# Tuning a minibinder against RPABC3

Our target is RPABC3, a subunit of DNA-directed RNA polymerases I, II, and III, from leotiomyceta.

Here is its sequence: MSDPLLFDDTFTITAINSQKYDRVSRLSCTSSDSVTTFTLDINSELYPCAVGESVSMALASTLSLDGKEATGAKASWREVGAGEQTLANDYDYVCHGKVYRFEEAATQGNMAVFVSFGGLLLYLEGPYKKLAPLRIDYVYLLLKK

And here is the 93-residue minibinder we start from: GDFLDALLKLKTGTFVVMFANSSFDKDDENSPFELPEYLLEIIATFNPKTKLYDVEVLFNGKKIKEFKGYSADEVEELFDKGKKEFEKFLKSQ

Predicted starting complex, target first:
Amino acid sequence: MSDPLLFDDTFTITAINSQKYDRVSRLSCTSSDSVTTFTLDINSELYPCAVGESVSMALASTLSLDGKEATGAKASWREVGAGEQTLANDYDYVCHGKVYRFEEAATQGNMAVFVSFGGLLLYLEGPYKKLAPLRIDYVYLLLKK
Amino acid sequence: GDFLDALLKLKTGTFVVMFANSSFDKDDENSPFELPEYLLEIIATFNPKTKLYDVEVLFNGKKIKEFKGYSADEVEELFDKGKKEFEKFLKSQ
Repeated sequence: MSDPLLFDDTFTITAINSQKYDRVSRLSCTSSDSVTTFTLDINSELYPCAVGESVSMALASTLSLDGKEATGAKASWREVGAGEQTLANDYDYVCHGKVYRFEEAATQGNMAVFVSFGGLLLYLEGPYKKLAPLRIDYVYLLLKK
Repeated sequence: GDFLDALLKLKTGTFVVMFANSSFDKDDENSPFELPEYLLEIIATFNPKTKLYDVEVLFNGKKIKEFKGYSADEVEELFDKGKKEFEKFLKSQ
């Protein structure tokens, strides 16, 4: 069975900014070894979060359980909504978006990855080796607690 | 497409398409450090009794429309229409 995950790690929520909207917050999260961090604009009504909670975050090329290779802009909320067993079944919060930018991070050996989910943003920074599978392409963000 | 940049599934069978007017770019001094100024949400929830979707549309967190008993095709049309209307709104600003 192929693994569709391009990135997978466990994080602690270190900050939440909910200044403007009741339903959208910006999370700041740090991995347990502190070498990977992300900030994420999230619908906090649909996925309630608190500082200090642990969250597993993954990026996947496909929701297919057989781990088929990513095929670009293939996104189908209808397959998930139709009750098809997918990778999304194991998670609590799933977004589809696009990786649109890579940058070298200030920390030597780290890179930064930028993903947009309809304009709500993920900024992910960590070691190149962990982030190397990511491409300028569509991805699924998957969260669970 | 951009309209597929969406929250696809929650444990409750809810799908949300969100459109916002911000992006993060650390080289752009105008990149937002706060949540977006405008946010459109189209929230489709599968109703297991009817096997259809009930839809809410929120603008800046306030419900502005709702639809009941929509097929998946009708929901997708709402996602497309919402994207076009949001883009039109941004241009008028």

Every structure and outcome we discuss is a computed prediction, not a measurement, and real binding may differ.

## 1. Leu39Arg + Asp73Pro

We begin with Leu39Arg + Asp73Pro, which scores below the starting sequence, our working design. Binder strand residue Leu39 rests against target Tyr21 and Val24, while binder helix residue Asp73 forms a salt bridge with target Arg78. With both replaced, the binder cannot be placed reliably. A charge on a nonpolar patch could be responsible, as could the lost ion pair.

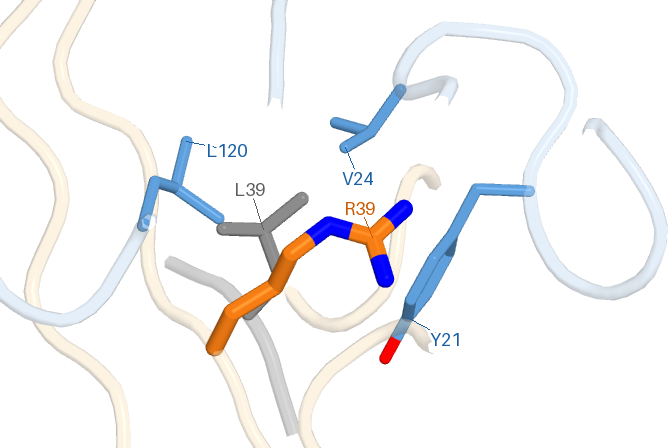
Leu39Arg is overlaid on the earlier pose, with the old side chain gray, the new one orange, and target Tyr21, Val24 and Leu120 blue. Only one of the repeated predictions is pictured each time, with dashes for its possible hydrogen bonds; a bond that most other predictions lack is treated as absent in the text.

## 2. Asp5Ile + Phe19Ser

With Asp5Ile + Phe19Ser, predicted binding is essentially unchanged, so we keep neither. In the binder's first strand, Asp5 lies against target Gly97 and Gly118, whereas isoleucine only grazes target His96. In its second strand, Phe19 brushes target Gly118, and serine makes no lasting contact. The binder shifts, and contacts gained elsewhere may offset those lost.

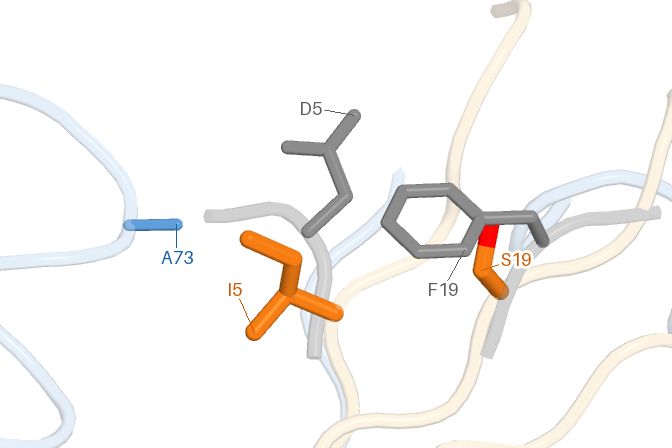
Asp5Ile + Phe19Ser appears with target Ala73, the old binder overlaid on the new pose.

## 3. Ser23Asp + Glu34Trp

Ser23Asp + Glu34Trp underperforms in silico. Both binder positions lie in a long loop, where Ser23 just reaches target Leu121 and Glu34 just reaches target Arg26. The candidate has no dependable placement, and such faint contacts do not tell us why.

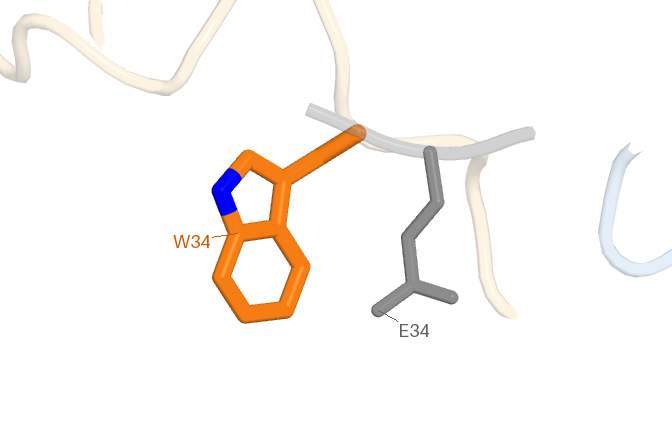
Glu34Trp is shown with no target residue near enough to draw.

## 4. Lys26Pro + Leu35Pro

Now take Lys26Pro + Leu35Pro: a large predicted loss. In the binder's loop, Lys26 pairs with target Glu103, and Leu35 nestles against target Lys20, Tyr21 and Val24. With two prolines, the docking becomes uncertain. Proline restricts the backbone and supplies neither lysine's charge nor leucine's reach, so either mutation could hurt.

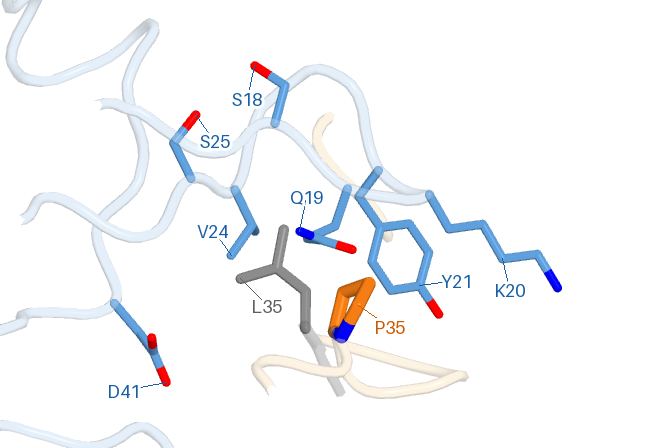
Leu35Pro is shown beside target Lys20, Tyr21 and Val24.

## 5. Asp5Lys + Tyr38Phe

Asp5Lys + Tyr38Phe comes out behind in the prediction. Binder Asp5 lies by target Gly97 and Gly118, and binder strand residue Tyr38 hydrogen-bonds to target Tyr21 through its backbone, which phenylalanine could also do. That makes the charge reversal a suspect, but we have no trustworthy complex to check.

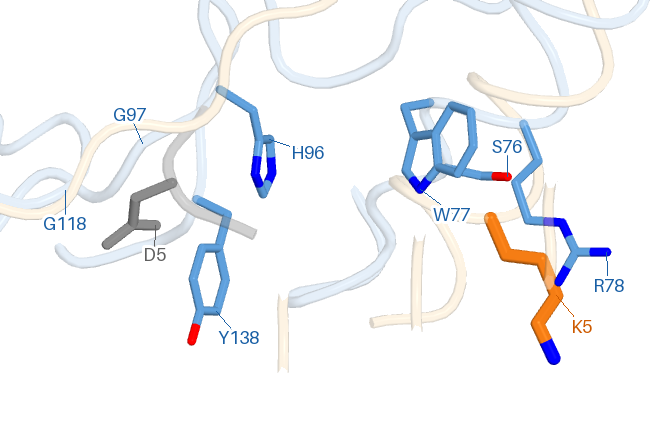
Asp5Lys is overlaid on the earlier pose near target Arg78, His96 and Gly118.

## 6. Ala6Glu + Phe24Gly

For Ala6Glu + Phe24Gly, predicted binding is reduced. Binder Ala6, in the first strand, only skims target His96, but binder loop residue Phe24 meets target Phe114, Leu121 and Tyr123. No clear binding mode remains. Glycine removes the ring and loosens the loop, a plausible cause, though the added charge may contribute.

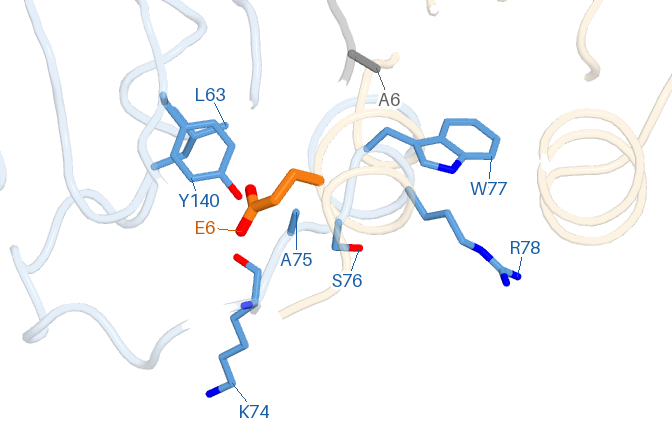
Ala6Glu is overlaid on the earlier pose near target Lys74, Trp77 and Arg78.

## 7. Phe24Leu + Leu35Pro

Phe24Leu + Leu35Pro scores below the working design. The binder's loop gives up its ring beside target Phe114 and its leucine beside target Tyr21, and the model cannot settle on an arrangement. Candidate 4 shares Leu35Pro, which points toward the proline without isolating it.

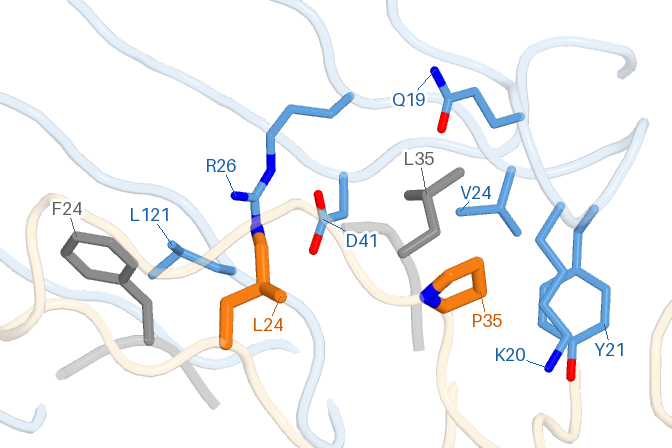
Phe24Leu + Leu35Pro is shown with target Tyr21, Val24 and Leu121.

## 8. Leu10Met

Leu10Met comes out about level in the prediction and is not carried forward. In the binder's first strand, leucine contacts target Leu46 and Tyr93, while methionine reaches target Val80 and Ala88. Binder Ser22 also gains a backbone hydrogen bond with target Gly119. We seem to be trading one hydrophobic contact for a comparable one.

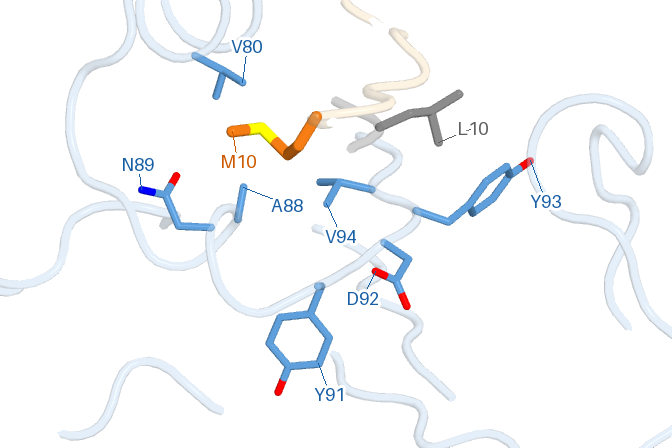
Leu10Met is shown with target Val80, Ala88 and Tyr93.

## 9. Asp5Lys + Leu35Lys

Asp5Lys + Leu35Lys falls far behind in the prediction. Positive charges replace the binder's aspartate near target Gly118 and its leucine near target Lys20, Tyr21 and Val24, leaving the placement unresolved. Lysine probably suits that second patch poorly, since it offers a charge to nonpolar surfaces and to another lysine.

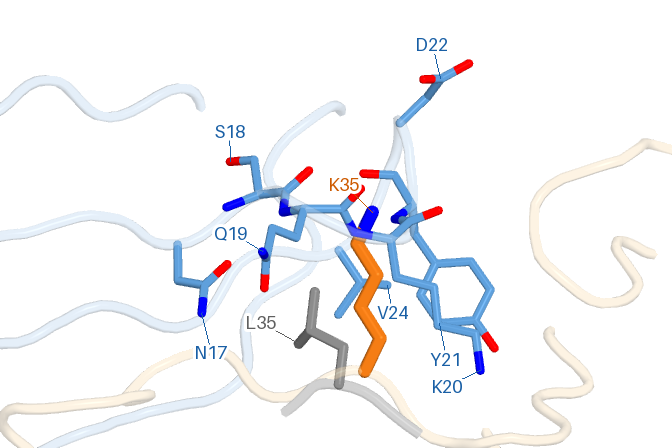
Leu35Lys is overlaid on the earlier pose beside target Lys20, Tyr21 and Val24.

## 10. Phe24Tyr + Leu35Arg

What about Phe24Tyr + Leu35Arg? Predicted binding is sharply reduced. One mutation adds a hydroxyl to the binder ring facing target Phe114 and Leu121, and the other brings a bulky cation toward target Lys20 and Val24. We get no reliable complex, perhaps because both make hydrophobic contacts more polar.

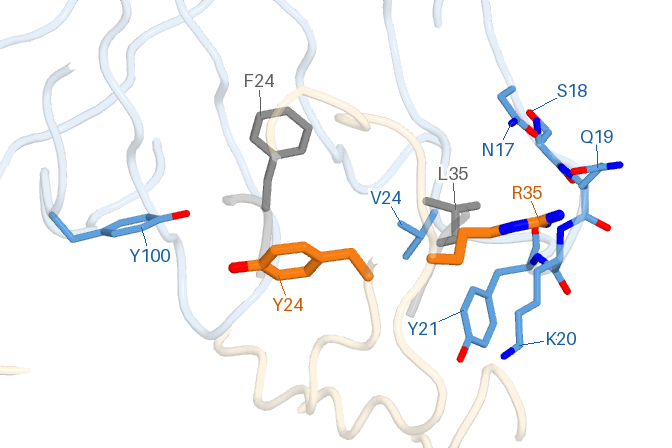
Phe24Tyr + Leu35Arg is overlaid on the earlier pose with target Lys20, Tyr21, Val24 and Tyr100.

## 11. Leu35Lys + Glu76Lys

Leu35Lys + Glu76Lys scores far below the working design. Besides losing its leucine against target Tyr21, the binder reverses a helix charge that pairs with target Arg78, and its position becomes uncertain. Notice that every candidate replacing binder Leu35 has lost. That suggests the leucine matters, although it always changes alongside something else.

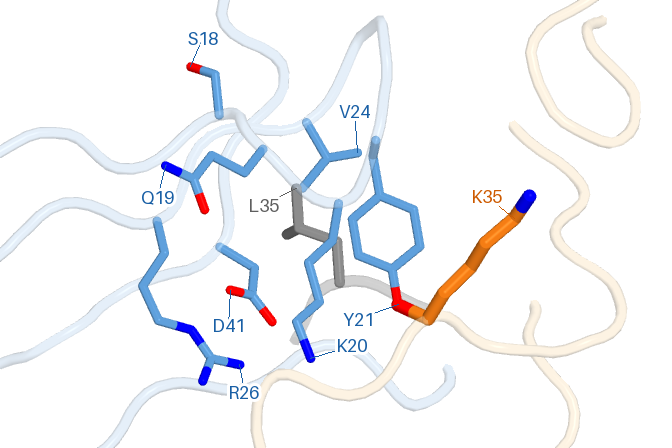
Leu35Lys is shown with target Lys20, Tyr21, Val24 and Arg26.

## 12. Leu58Glu

Leu58Glu gives a predicted loss. Leu58, in the binder's fourth strand, leans on target Arg23. You might expect glutamate to make a salt bridge, yet no convincing complex emerges. Arginine also has a hydrocarbon stem, and nonpolar contact may be what counts here.

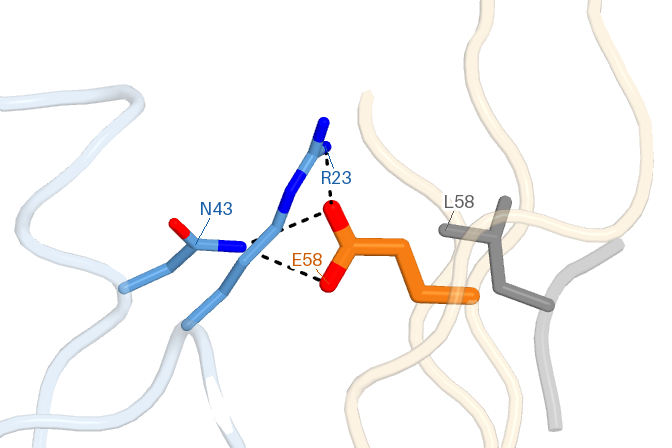
Leu58Glu is shown with target Arg23 and Asn43.

## 13. Glu37Lys

Glu37Lys outperforms the working design in silico and takes its place. The backbone of binder loop residue Glu37 hydrogen-bonds to target Lys20 and Tyr21, and lysine keeps only the Tyr21 bond. Nearby, binder Leu35 leaves target Lys20 and picks up target Ser18 and Arg26. The lysine makes no new contact itself, so the benefit may come from the loop resettling.

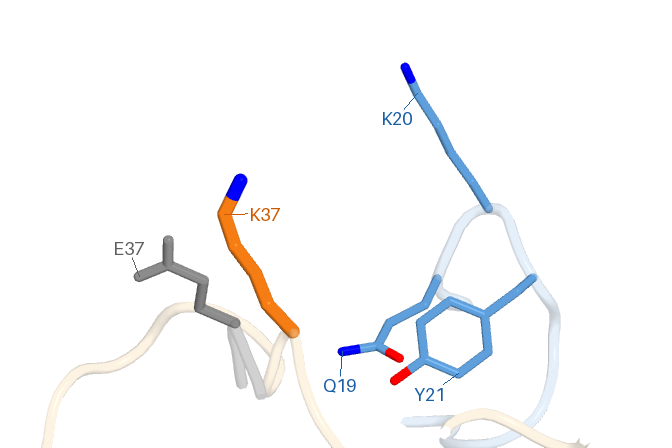
Glu37Lys is shown beside target Gln19, Lys20 and Tyr21.

## 14. Leu8Val + Met18Leu

Leu8Val + Met18Leu scores below our new working design. At binder position 8, valine still meets target Leu46 and Tyr93 but lacks the backbone hydrogen bond that leucine now makes with target Val94. In the binder's second strand, Met18 sits against target Asn43 and Leu120, which leucine hardly reaches. These shorter side chains may fit the surface less closely.

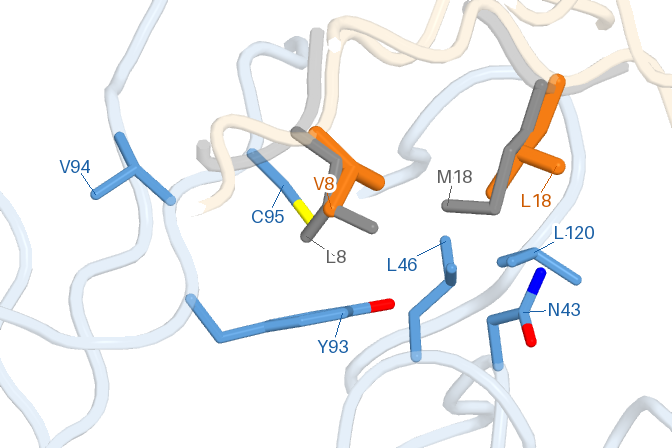
Leu8Val + Met18Leu is shown with target Asn43, Leu46, Tyr93, Val94 and Leu120.

## 15. Lys9Phe + Phe24Leu

With Lys9Phe + Phe24Leu, predicted binding is improved, and both join the working design. Binder Lys9, in the first strand, contacts target Val80, Ala88 and Val94. Phenylalanine gives up Ala88, including a hydrogen bond, but keeps the others and adds target Leu63, Trp77 and Tyr140. An aromatic ring plausibly suits those hydrophobic neighbors better.

Meanwhile binder Phe24, which by now has no stable contact, becomes a leucine resting on target Tyr100. Either mutation could supply the gain.

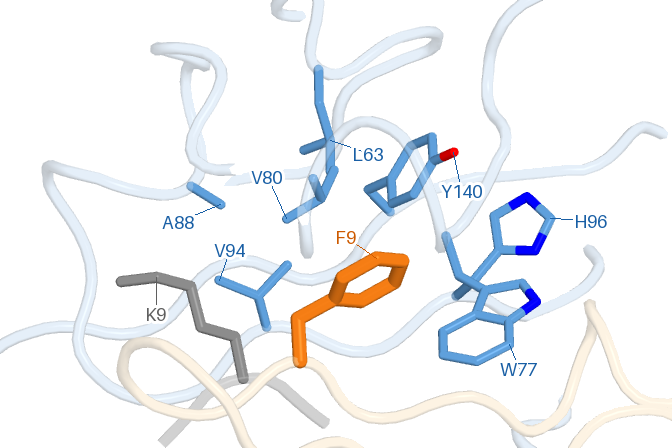
Lys9Phe is shown among target Leu63, Trp77, Val80, Val94 and Tyr140.

## 16. Leu4Asp + Phe79Trp

Leu4Asp + Phe79Trp leaves predicted binding about the same, and the working design stays. In the binder's first strand, aspartate keeps leucine's backbone hydrogen bond to target His96. In its helix, tryptophan reaches target Trp77, where Phe79 currently makes no consistent contact. So an added contact need not bring a predicted gain.

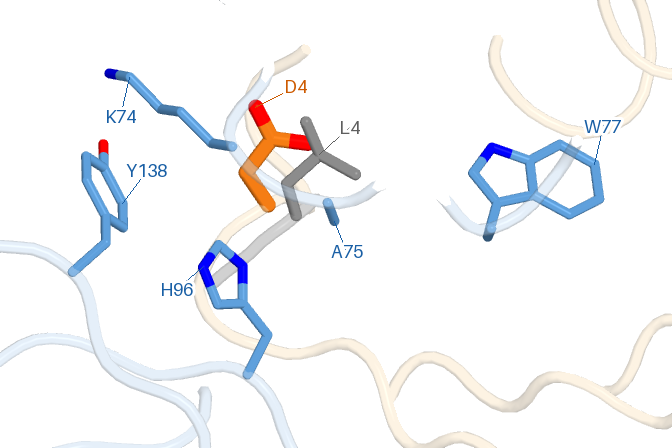
Leu4Asp is shown with target Lys74, Trp77 and His96.

## 17. Leu4Asp + Leu58Phe

Leu4Asp + Leu58Phe underperforms the working design in silico. At binder position 58, phenylalanine presses against target Arg23, which leucine now only brushes. But binder position 4 loses its bond to target His96, and binder Phe9 loses target Leu63 and Tyr140. Those losses may outweigh the closer contact.

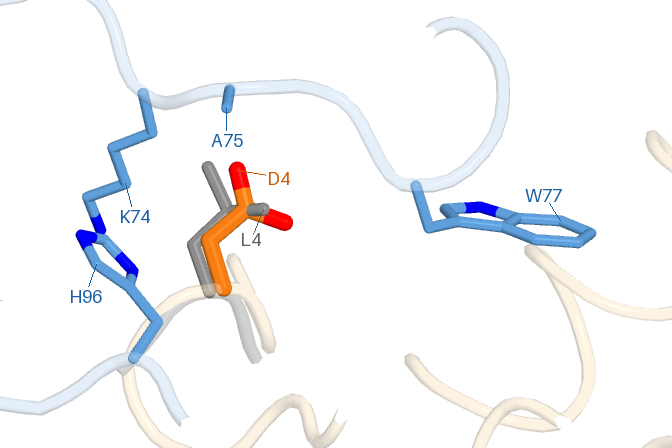
Leu4Asp is shown beside target Lys74, Ala75, Trp77 and His96.

## 18. Leu4Asp + Ala20Gly

Leu4Asp + Ala20Gly comes out ahead in the prediction and becomes the working design. Binder position 4 exchanges its backbone bond to target His96 for a hydrogen bond to target Ser116 and contact with Gly118. In the binder's second strand, Gly20 keeps alanine's backbone bond with target Gly118 but sheds its contacts with Gly119 and Leu120.

The whole binder shifts: its Asp5 gains a salt bridge with target Lys74 and its Ala6 meets target Phe117, while its Phe9 leaves target Leu63 and Tyr140. Leu4Asp has now accompanied a tie, a loss and a gain, so its partner seems to matter. Perhaps glycine makes room for a fit that aspartate can use.

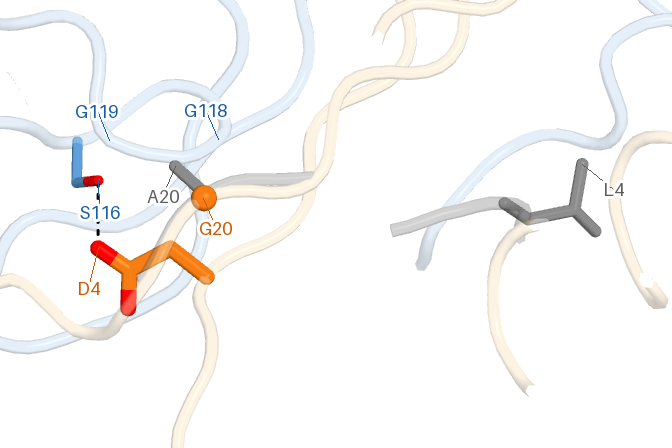
Leu4Asp + Ala20Gly appears with target Ser116, Gly118 and Gly119, the old binder overlaid on the new pose.

## 19. Leu8Phe

Leu8Phe brings a predicted loss, so the leucine stays. Both side chains at this binder strand position contact target Tyr93 and Cys95. Elsewhere, binder Asp5 loses its salt bridge with target Lys74, and binder Ser23 loses target Tyr100. The larger ring finds no new partner and may nudge the binder out of position.

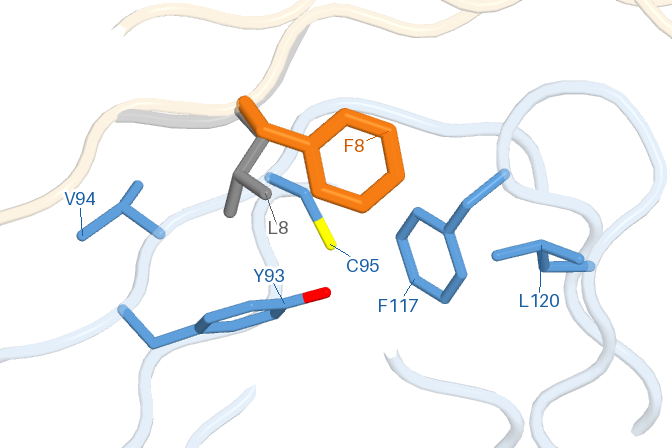
Leu8Phe is shown with target Tyr93, Cys95 and Phe117.

## What this target wants from a binder

Our best design is candidate 18, carrying Leu4Asp + Lys9Phe + Ala20Gly + Phe24Leu + Glu37Lys. It scores far above the start, and its interface is predicted with confidence.

Here is its sequence: GDFDDALLFLKTGTFVVMFGNSSLDKDDENSPFELPKYLLEIIATFNPKTKLYDVEVLFNGKKIKEFKGYSADEVEELFDKGKKEFEKFLKSQ

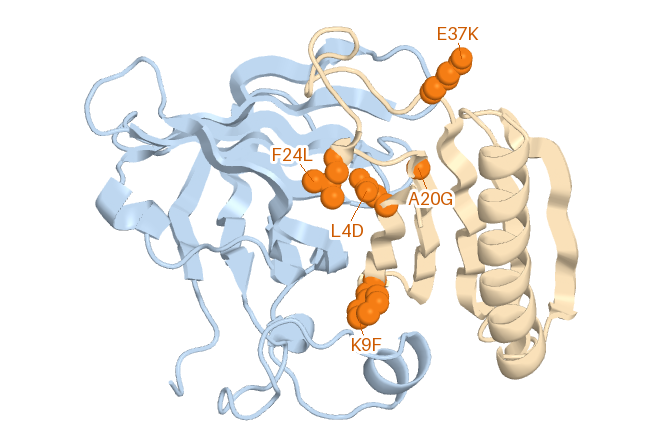
The final complex has the target pale blue and the binder pale orange, with side chains that differ from the start as orange spheres.

So what should you take away? The predictions favor a first binder strand whose backbone pairs with target Asp92, Val94, His96 and Gly118. Along it, they favor leucine at position 8 and an aromatic ring at 9, against target Trp77 and Val80. Polar residues hold its ends: binder Asp4, Asp5 and Lys11 meet target Ser116, Lys74 and Asp92, respectively.

They also favor a hydrophobic binder Leu35 against target Tyr21 and Val24, with lysine at binder position 37, the only gain traced to a single mutation. Binder Gly20 beside target Gly118 and binder Leu24 on target Tyr100 belong to the preferred combination, though, like Asp4 and Phe9, each arrives with a partner. The best model also retains binder Leu39 on target Tyr21, binder Leu58 on target Arg23, and acidic binder Asp73 facing target Arg78.

As for what to avoid in the binder, single mutations argue against glutamate at 58 and phenylalanine at 8. Paired mutations argue, less directly, against proline or positive charge at 35, lysine at 5, shortening positions 8 and 18 together, and removing the helix acids near target Arg78.